Target, a DUF2018 domain-containing protein from an unclassified Helicobacter: MDIFDELFSSEPMEHLVKILQNASPRAIQNTLDVFFSEYAALSILVEENNLEDKILESKSNDKVKTFKQDLAIRLMSDILSQGD

Starting nanobody: QVQLVESGGGVVQTGDSLMLSCTVSGHTDNIIIVGWFRQTPRKQREFVAAITGFTGTLIYGNSVKGRFTVSRDNAKNMVYLRMNSLKPEDTAVYFCAVQQDTDDPDDPGSTSSYWGQGTQVTVSS

The predicted pose of the binder on its target:
């Protein structure tokens, strides 16, 4: 049974939590390192362009909620590609 | 609130290619992911492939990886499944499905799923 067979049975964040509970520490570390590097690079660009106030405004955007669920699926995919 | 219509199914030979299409209509805001599942009478529904709404993350089931490709055309509200190197075990009813954020402030992260009626793909030897 593929782990993704149940992908639509519940929220993506719930699936991600289950995957994290069963993933190797190495797979988790590698995946988070990539994501934190991307987050850090974005944060530096925001600071360099004085866009901090724009972030506050953007957090109220309805698309942020949906985008977070999309990112959860990306994390699932990244973790599983390492620990088949 | 979302309607899904699959098309492109049919009878083909082992080794053939086939492309399925899914028209997504209705209230299409806040779509997290659109994908394909397949069902035979003797097995539980199996995930085939999907593409996410914002990042475009592509996910493939292990049995189809390398043979199938999922893609989308946002201008036409269409999602496609190109199936190459088809095998008899790919015979199934193929369903398009969507998972959408419900936009409920009292239940953050809650989602709804919508399914098409399915299209039959039959691969003969």
């Amino acid at each position: 049974m593929d782990i993704f067979d149940e992908l639509f049975s519940s929220e993506p964040m719930e699936h991600l939590v289950k995957i994290l509970q069963n993933a190797s520490p190495r797979a988790i570390q590698n995946t988070l390192d990539v994501f934190f590097s991307e987050y850090a690079a974005l944060s530096i660009l925001v600071e360099e362009n004085n866009l901090e106030d724009k972030i506050l405004e953007s957090k109220s955007n309805d698309k942020v909620k949906t985008f977070k669920q999309d990112l959860a699926i990306r994390l699932m995919s990244d973790i599983l590609s390492q620990g088949d | 609130q979302v309607q899904l219509v699959e098309s492109g199914g049919g009878v083909v030979q082992t080794g053939d290619s086939l492309m399925l299409s899914c028209t997504v209509s209705g209230h299409t805001d806040n779509i997290i992911i659109v994908g394909w599942f397949r069902q035979t009478p003797r097995k539980q529904r199996e995930f085939v492939a999907a593409i996410t709404g914002f990042t475009g993350t592509l996910i493939y089931g292990n049995s189809v990886k390398g043979r199938f490709t999922v893609s989308r055309d946002n201008a036409k509200n269409m999602v496609y499944l190109r199936m190459n190197s088809l095998k008899p075990e790919d015979t199934a009813v193929y369903f398009c499905a969507v998972q959408q954020d419900t936009d409920d402030p009292d239940d953050p992260g809650s989602t709804s799923s919508y399914w098409g009626q399915g299209t039959q793909v039959t691969v003969s030897s």

The site combines a target loop region, including Phe4, Phe8 and Pro12, with a helical stretch, including Lys65, Thr66, Phe67, Asp70 and Ile73. The nanobody meets it with its three binding loops (CDR1, CDR2 and CDR3) and some framework residues. Numbering is sequential along each chain, not by an antibody scheme.

All structures and verdicts on binding here come from computation, not experiment. Each step mutates the template, the best nanobody so far, and is compared with it.

## Step 1: Positions 33 and 52

In CDR1, Ile33 rests against target Phe8 and Ile73. In CDR2, Thr52 hydrogen-bonds to target Asp70 and touches Ile73. What happens on mutating isoleucine 33 to proline and threonine 52 to proline?

Prediction: The pair greatly destabilizes the complex, leaving no reliable pose. Proline has no hydroxyl to offer Asp70 and restricts the backbone, so either loop may be distorted.

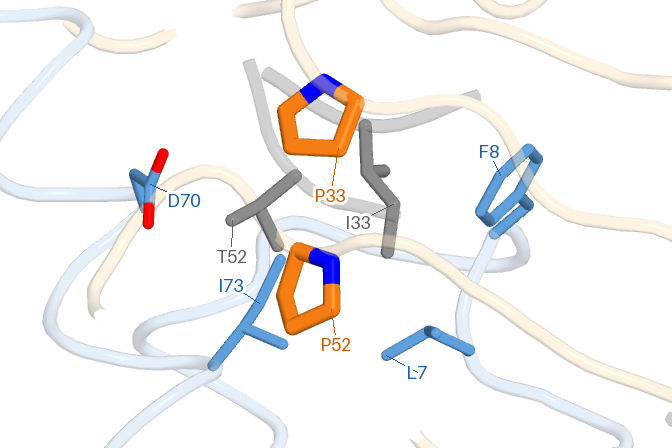
Ile33 and Thr52 to proline near target Leu7, Phe8, Asp70 and Ile73, with old side chains gray, new ones orange and target residues blue. Each close-up shows one of several predicted models, with close polar atoms joined by dashes; the text follows the consensus of the predictions, so the two can differ.

## Step 2: Positions 33 and 108

Ile33 still meets target Phe8 and Ile73, while Pro108 in CDR3 grazes target Glu11 and Lys65. How do isoleucine 33 to alanine and proline 108 to aspartate fare?

Prediction: They are helpful, and both enter the template. Ala33 keeps Phe8 but gives up Ile73, and Asp108 only brushes Lys65. Elsewhere, binder Phe47 gains target Leu7, and binder Asp103 no longer sits near the like-charged target Asp62. Better seating and less repulsion may explain the gain, which belongs to the pair.

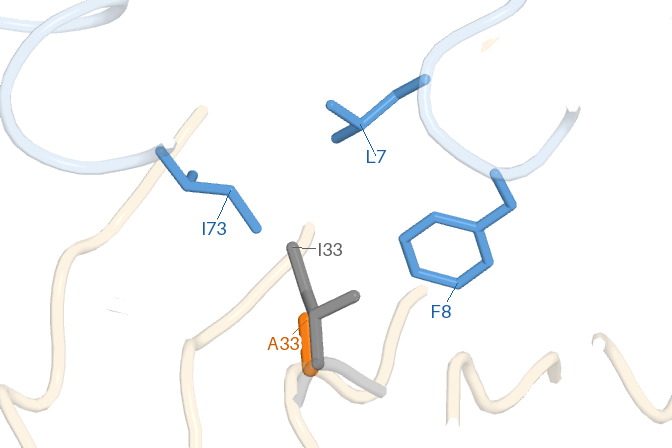
Ile33 to alanine, with target Leu7, Phe8 and Ile73.

## Step 3: Positions 35 and 101

Gly35 in CDR1 lies just within reach of target Phe8. Asp101 in CDR3 forms a salt bridge with target Lys65 and hydrogen-bonds to Thr66. What follows from glycine 35 to isoleucine and aspartate 101 to glutamate?

Prediction: The mutations are very harmful, and no dependable pose emerges. Isoleucine may crowd Phe8, or the longer glutamate may fit poorly against Thr66.

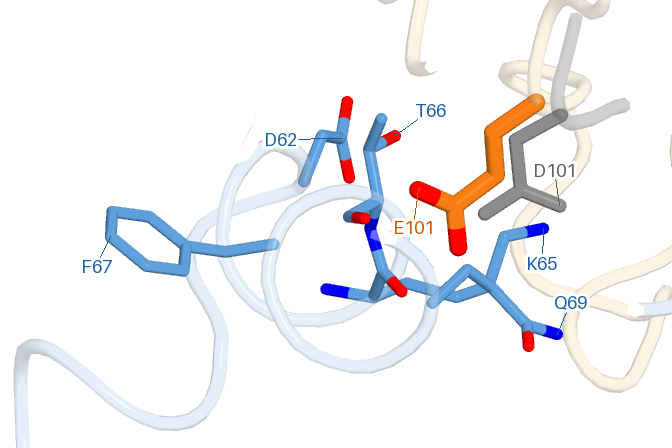
Asp101 to glutamate, with target Asp62, Lys65, Thr66, Phe67 and Gln69.

## Step 4: Positions 59, 108 and 109

Ile59 in CDR2 lies against target Phe4 and Ile73. Asp108 skims target Lys65, and the backbone of Gly109 hydrogen-bonds to target Gln69. What is the effect of isoleucine 59 to asparagine, aspartate 108 to glycine and glycine 109 to lysine?

Prediction: The complex is severely destabilized, with its arrangement uncertain. A polar amide between hydrophobic partners is a plausible cause, though the CDR3 mutations may contribute.

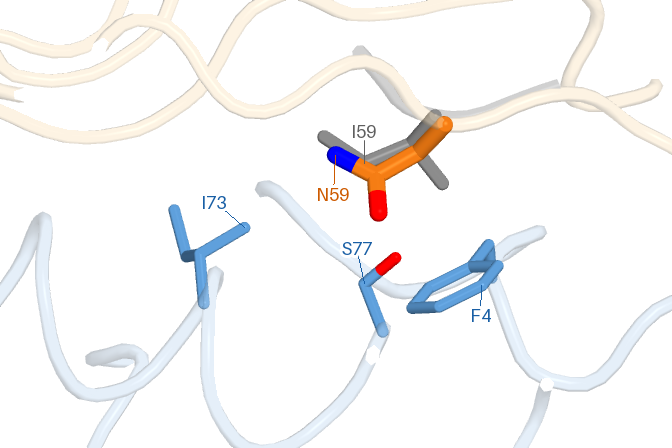
Ile59 to asparagine, with target Phe4, Ile73 and Ser77.

## Step 5: Positions 54 and 108

The ring of Phe54 in CDR2 covers target Lys63, Thr66 and Phe67, and its backbone bonds to Asp70. Asp108 is at the edge of target Lys65. What do phenylalanine 54 to glycine and aspartate 108 to serine do?

Prediction: They do great harm. Gly54 keeps only the backbone bond, and Ser108 has no lasting partner. Binder Asn30, Gly53 and Asp101 also lose hydrogen bonds to the helix, suggesting that the ring steadies its surroundings.

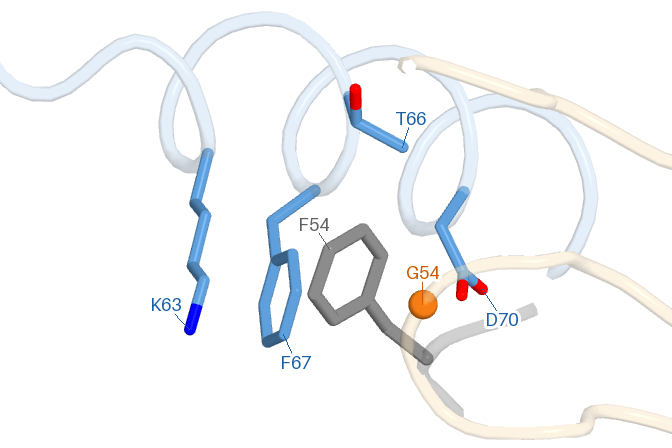
Phe54 to glycine, with target Lys63, Thr66, Phe67 and Asp70.

## Step 6: Positions 102 and 109

In CDR3, the backbones of Thr102 and Gly109 hydrogen-bond to target Lys65 and Gln69, respectively. How does the complex respond to threonine 102 to phenylalanine and glycine 109 to leucine?

Prediction: The pair is harmless but brings no gain, so the template stays. Neither new residue holds a contact, and binder Ser113 loses its bond to the backbone of target Phe8. These bonds appear dispensable.

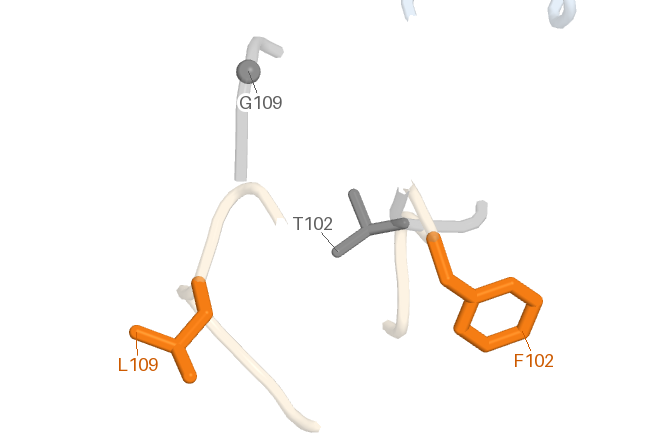
Thr102 to phenylalanine and Gly109 to leucine, with no target residue close enough to draw.

## Step 7: Positions 52, 53 and 54

Thr52, Gly53 and Phe54 all hydrogen-bond to target Asp70. Thr52 also meets target Ile73, and Phe54 meets Lys63, Thr66 and Phe67. What comes of threonine 52 to alanine, glycine 53 to arginine and phenylalanine 54 to valine?

Prediction: Together they destabilize the complex. Ala52 retains Ile73 but cannot bond to Asp70, and Arg53 makes the same backbone bond without adding a salt bridge. Val54 touches Phe67 and Asp70 but misses Lys63 and Thr66. The lost hydroxyl and reduced coverage probably matter.

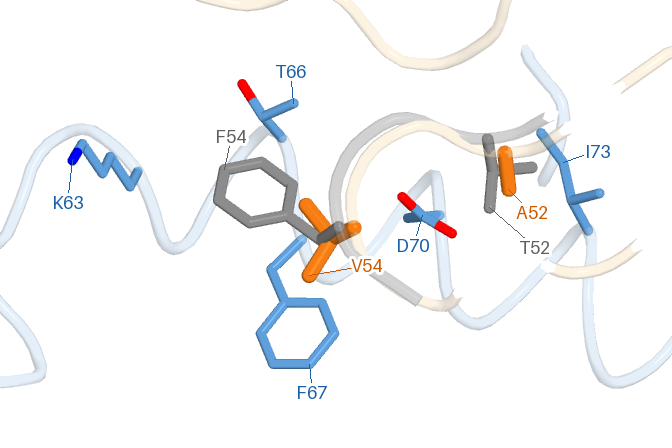
Thr52 to alanine and Phe54 to valine, with target Lys63, Thr66, Phe67, Asp70 and Ile73.

## Step 8: Positions 58, 97 and 113

Leu58 in CDR2 grazes target Ser77. In CDR3, Ala97 touches target Phe8, and Ser113 bonds to that residue's backbone. What about leucine 58 to histidine, alanine 97 to serine and serine 113 to alanine?

Prediction: This set is highly harmful and yields no trustworthy pose. The Ser113 bond was lost harmlessly in step 6, so suspicion leans toward a hydroxyl beside the Phe8 ring, or toward the histidine.

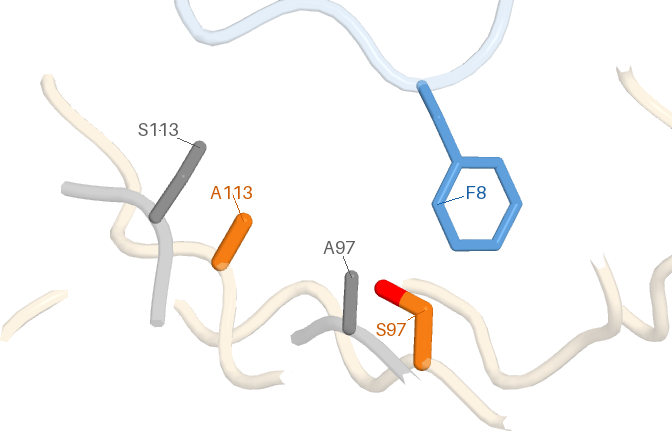
Ala97 to serine and Ser113 to alanine, with target Phe8.

## Step 9: Positions 54, 101 and 109

Phe54 spans target Lys63, Thr66 and Phe67, Asp101 engages target Lys65 and Thr66, and Gly109 bonds to target Gln69. What results from phenylalanine 54 to leucine, aspartate 101 to glutamine and glycine 109 to glutamate?

Prediction: Strong destabilization follows, and the nanobody cannot be placed with confidence. Losing the ring or lengthening residue 101 could be responsible, as each also features in an earlier setback.

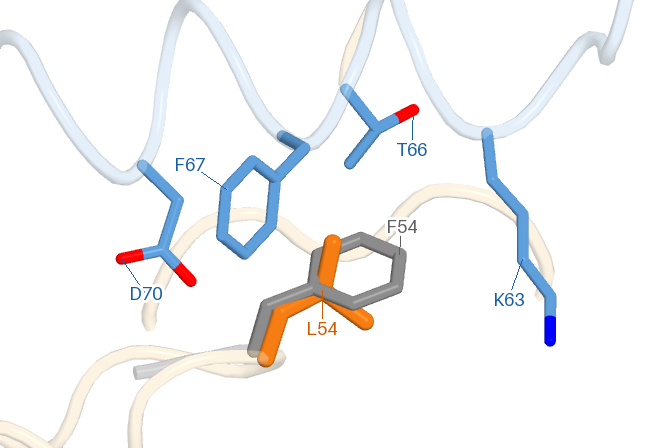
Phe54 to leucine, with target Lys63, Thr66, Phe67 and Asp70.

## Step 10: Positions 53 and 99

Gly53 bonds through its backbone to target Asp70. Gln99 in CDR3 sits against target Phe8 and Pro12 and hydrogen-bonds to the backbone of Ser10. How do glycine 53 to serine and glutamine 99 to leucine compare with the template?

Prediction: They stabilize the complex, and both are carried forward. Ser53 preserves the backbone bond, while Leu99 keeps Phe8 and Pro12 without the bond to Ser10. Leucine plausibly suits these nonpolar neighbors, although serine may also help by stiffening CDR2.

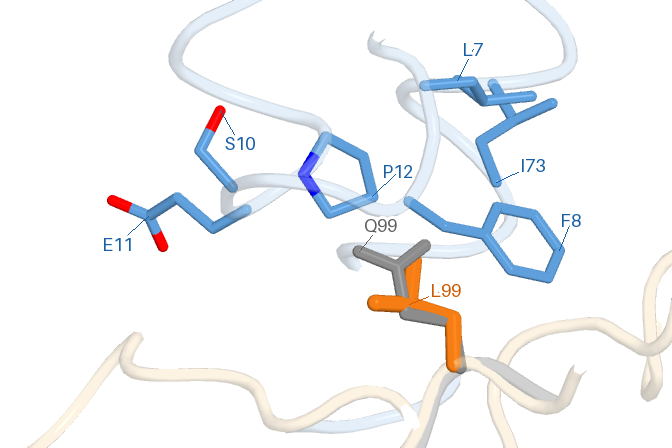
Gln99 to leucine, with target Leu7, Phe8, Ser10, Glu11, Pro12 and Ile73.

## Step 11: Positions 100, 102 and 110

In CDR3, Gln100 has no regular partner, Thr102 makes a backbone bond to target Lys65, and Ser110 brushes target Glu11. What happens with glutamine 100 to lysine, threonine 102 to serine and serine 110 to alanine?

Prediction: The effect is neutral, and none is kept. Ser102 only skims Lys65, while Lys100 and Ala110 make no persistent contact. These positions seem peripheral.

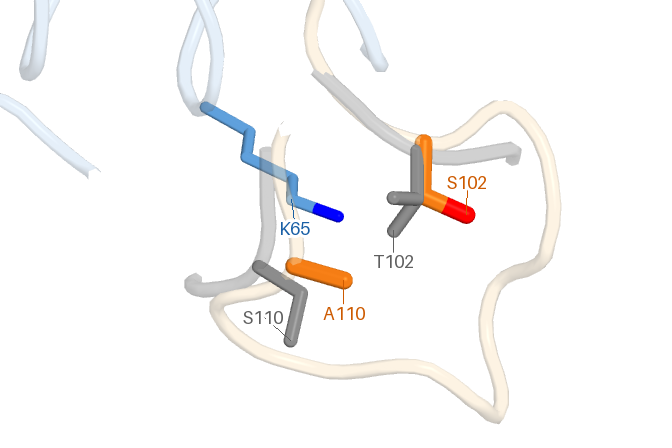
Thr102 to serine and Ser110 to alanine, with target Lys65.

## Step 12: Positions 34 and 108

Val34 in CDR1 has a marginal contact with target Phe8, as Asp108 does with target Lys65. What is the result of valine 34 to threonine and aspartate 108 to isoleucine?

Prediction: Stability is about the same, so the template is unchanged. Thr34, shaped much like valine, still grazes Phe8, and Ile108 finds no steady partner. The charge at 108 apparently matters little here.

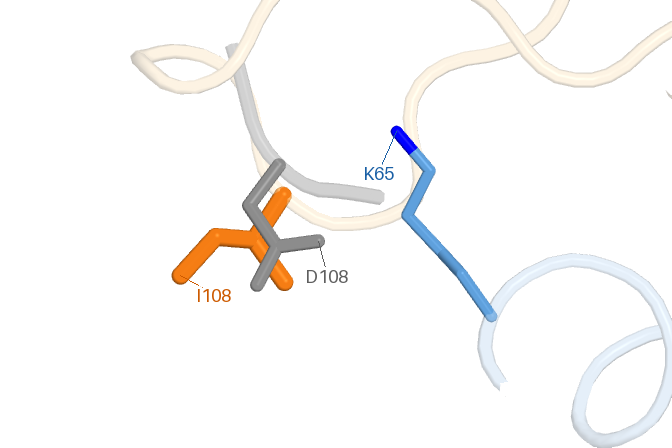
Asp108 to isoleucine, with target Lys65.

## Step 13: Positions 59 and 97

Ile59 contacts target Phe4 and Ile73, and Ala97 contacts target Phe8. Where do isoleucine 59 to tryptophan and alanine 97 to serine lead?

Prediction: They are markedly harmful. Trp59 reaches target Ile3, Phe4, Met76, Ser77 and Leu80 but leaves Ile73, while Ser97 stays against Phe8. Binder Thr55 loses target Phe67, and binder Asn62 loses target Asp2. The large ring may shift the nanobody, but Ser97, also present in step 8, is a suspect too.

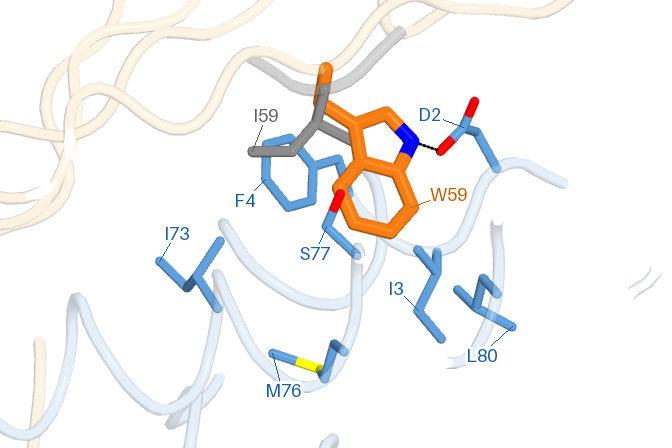
Ile59 to tryptophan, with target Asp2, Ile3, Phe4, Ile73, Met76, Ser77 and Leu80.

## Step 14: Positions 34 and 52

Val34 skims target Phe8. Thr52 hydrogen-bonds to target Asp70 and nestles against it and Ile73. How do valine 34 to lysine and threonine 52 to serine turn out?

Prediction: The complex is sharply destabilized. Lys34 still skims Phe8, and Ser52 keeps the hydrogen bond and Ile73 but fits less closely against Asp70. Binder Ala50, Phe54 and Thr55 lose target Phe8, Lys63 and Arg74, respectively. The missing methyl may loosen CDR2, or lysine may disturb the fold.

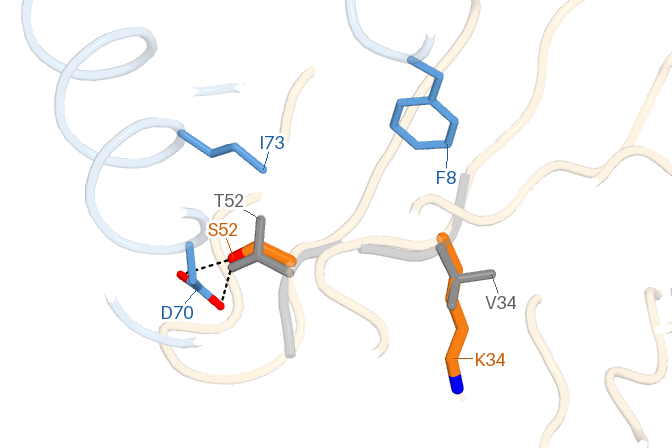
Val34 to lysine and Thr52 to serine, with target Phe8, Asp70 and Ile73.

## Step 15: Positions 99 and 109

Leu99 lies against target Phe8 and Pro12, and Gly109 now lightly touches target Glu11, Lys65 and Gln69. What do leucine 99 to phenylalanine and glycine 109 to alanine bring?

Prediction: The harm is large, with no credible pose. Position 109 tolerated leucine in step 6, so an oversized ring at 99 is the likelier cause.

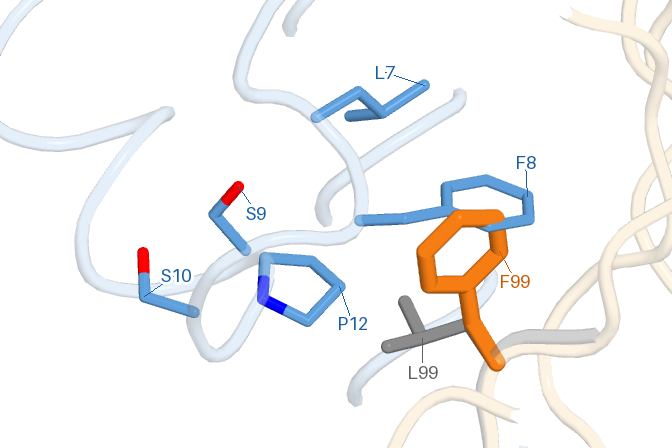
Leu99 to phenylalanine, with target Leu7, Phe8, Ser9, Ser10 and Pro12.

## Step 16: Positions 54 and 59

Phe54 covers target Lys63, Thr66, Phe67 and Asp70, and Ile59 bridges target Phe4 and Ile73. What follows phenylalanine 54 to asparagine and isoleucine 59 to valine?

Prediction: The pair is harmful. Asn54 adds a hydrogen bond to Asp70 but abandons Lys63 and Thr66, and Val59 reaches only Phe4. The new bond seemingly cannot repay the lost packing.

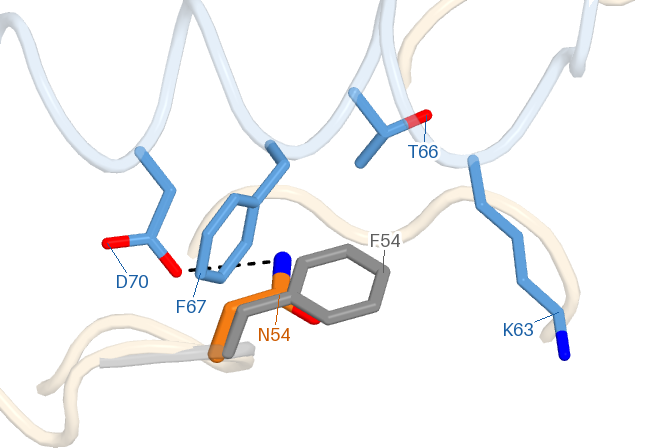
Phe54 to asparagine, with target Lys63, Thr66, Phe67 and Asp70.

## Step 17: Positions 50, 52 and 99

Ala50 in CDR2 and Leu99 both touch target Phe8, with Leu99 also meeting Pro12. Thr52 bonds to target Asp70. What is the effect of alanine 50 to tyrosine, threonine 52 to aspartate and leucine 99 to tryptophan?

Prediction: They heavily destabilize the complex, whose pose becomes unreliable. The rings probably crowd Phe8, and aspartate would face a like charge in Asp70.

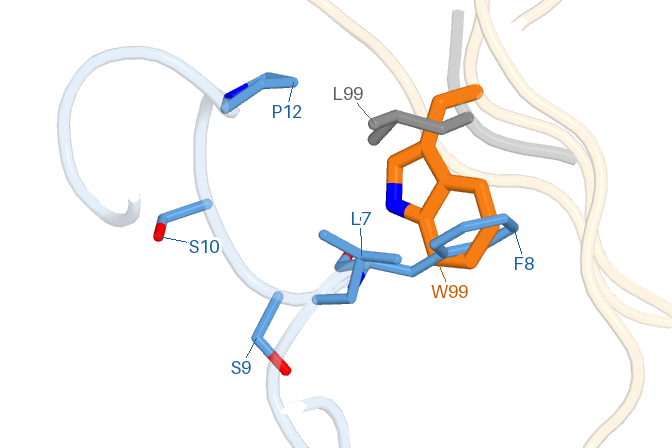
Leu99 to tryptophan, with target Leu7, Phe8, Ser9, Ser10 and Pro12.

## Step 18: Positions 100, 101 and 110

Gln100 has no steady partner, Asp101 rests against target Lys65 and hydrogen-bonds to Thr66, and Ser110 grazes target Glu11. What happens with glutamine 100 to lysine, aspartate 101 to serine and serine 110 to alanine?

Prediction: The set is helpful and joins the template. Ser101 keeps a bond to Thr66, Lys100 remains unpaired, and Ala110 brushes target Glu11 and Gln69. Binder Asp103 gains a salt bridge to Lys65, though binder Asp107 nears the like-charged Glu11. The mutations at 100 and 110 also appeared in neutral step 11, which points tentatively to Ser101, perhaps because it frees Lys65 for Asp103.

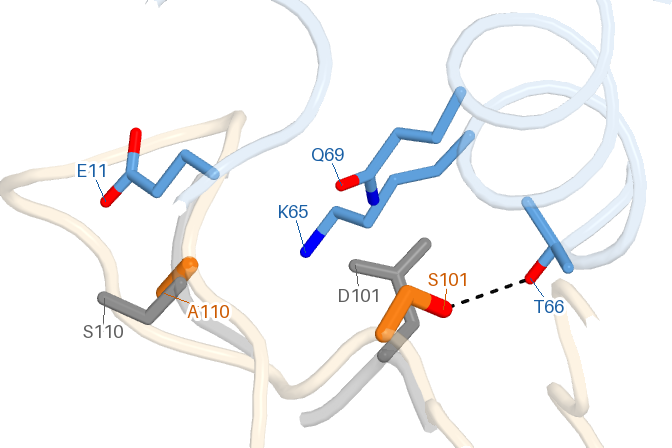
Asp101 to serine and Ser110 to alanine, with target Glu11, Lys65, Thr66 and Gln69.

## What this target wants

The best design comes from step 18 and is predicted to form a much more stable complex than the start, with a confidently modelled interface. It carries Ala33, Ser53, Leu99, Lys100, Ser101, Asp108 and Ala110.

Final nanobody: QVQLVESGGGVVQTGDSLMLSCTVSGHTDNIIAVGWFRQTPRKQREFVAAITSFTGTLIYGNSVKGRFTVSRDNAKNMVYLRMNSLKPEDTAVYFCAVLKSTDDPDDDGATSSYWGQGTQVTVSS

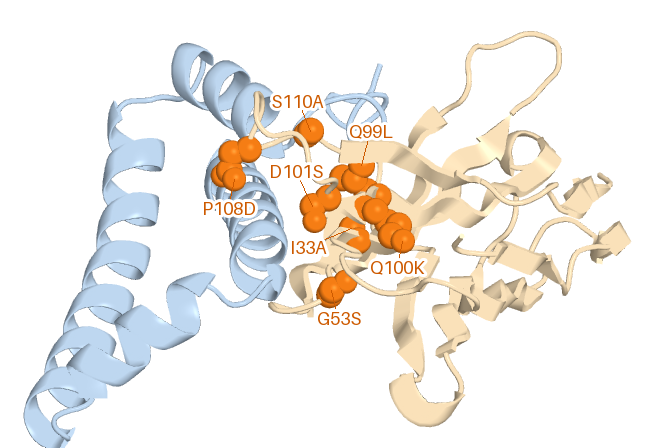
The whole final complex, with the target pale blue, the binder pale orange and side chains that differ from the start as orange spheres.

Because the mutations came in groups, preferences at single positions are inferences. Around target Phe8, the predictions favor a roomy nonpolar pocket: alanines at binder positions 33, 50 and 97, glycine at 35, the framework's Phe37, and leucine at 99. Beside it, binder Phe47 meets target Phe4 and Leu7, and Ile59 links target Phe4 and Ile73.

On the helix, they favor CDR2 surrounding target Asp70 with hydrogen bonds from backbone groups and from Thr52 and Thr55, while the Phe54 ring covers target Lys63, Thr66 and Phe67. Every variant replacing binder residue 52, 54 or 59 fares worse. A short polar residue at 101 suits target Thr66, and in the final model binder Asp103 and Asp108 pair with target Lys65 and Lys68. Binder positions 100, 102, 108 and 110 appear tolerant.

The predictions argue against added bulk or polarity beside target Phe8, acid facing target Asp70, proline at binder positions 33 and 52 together, lysine at 34 and longer side chains at 101.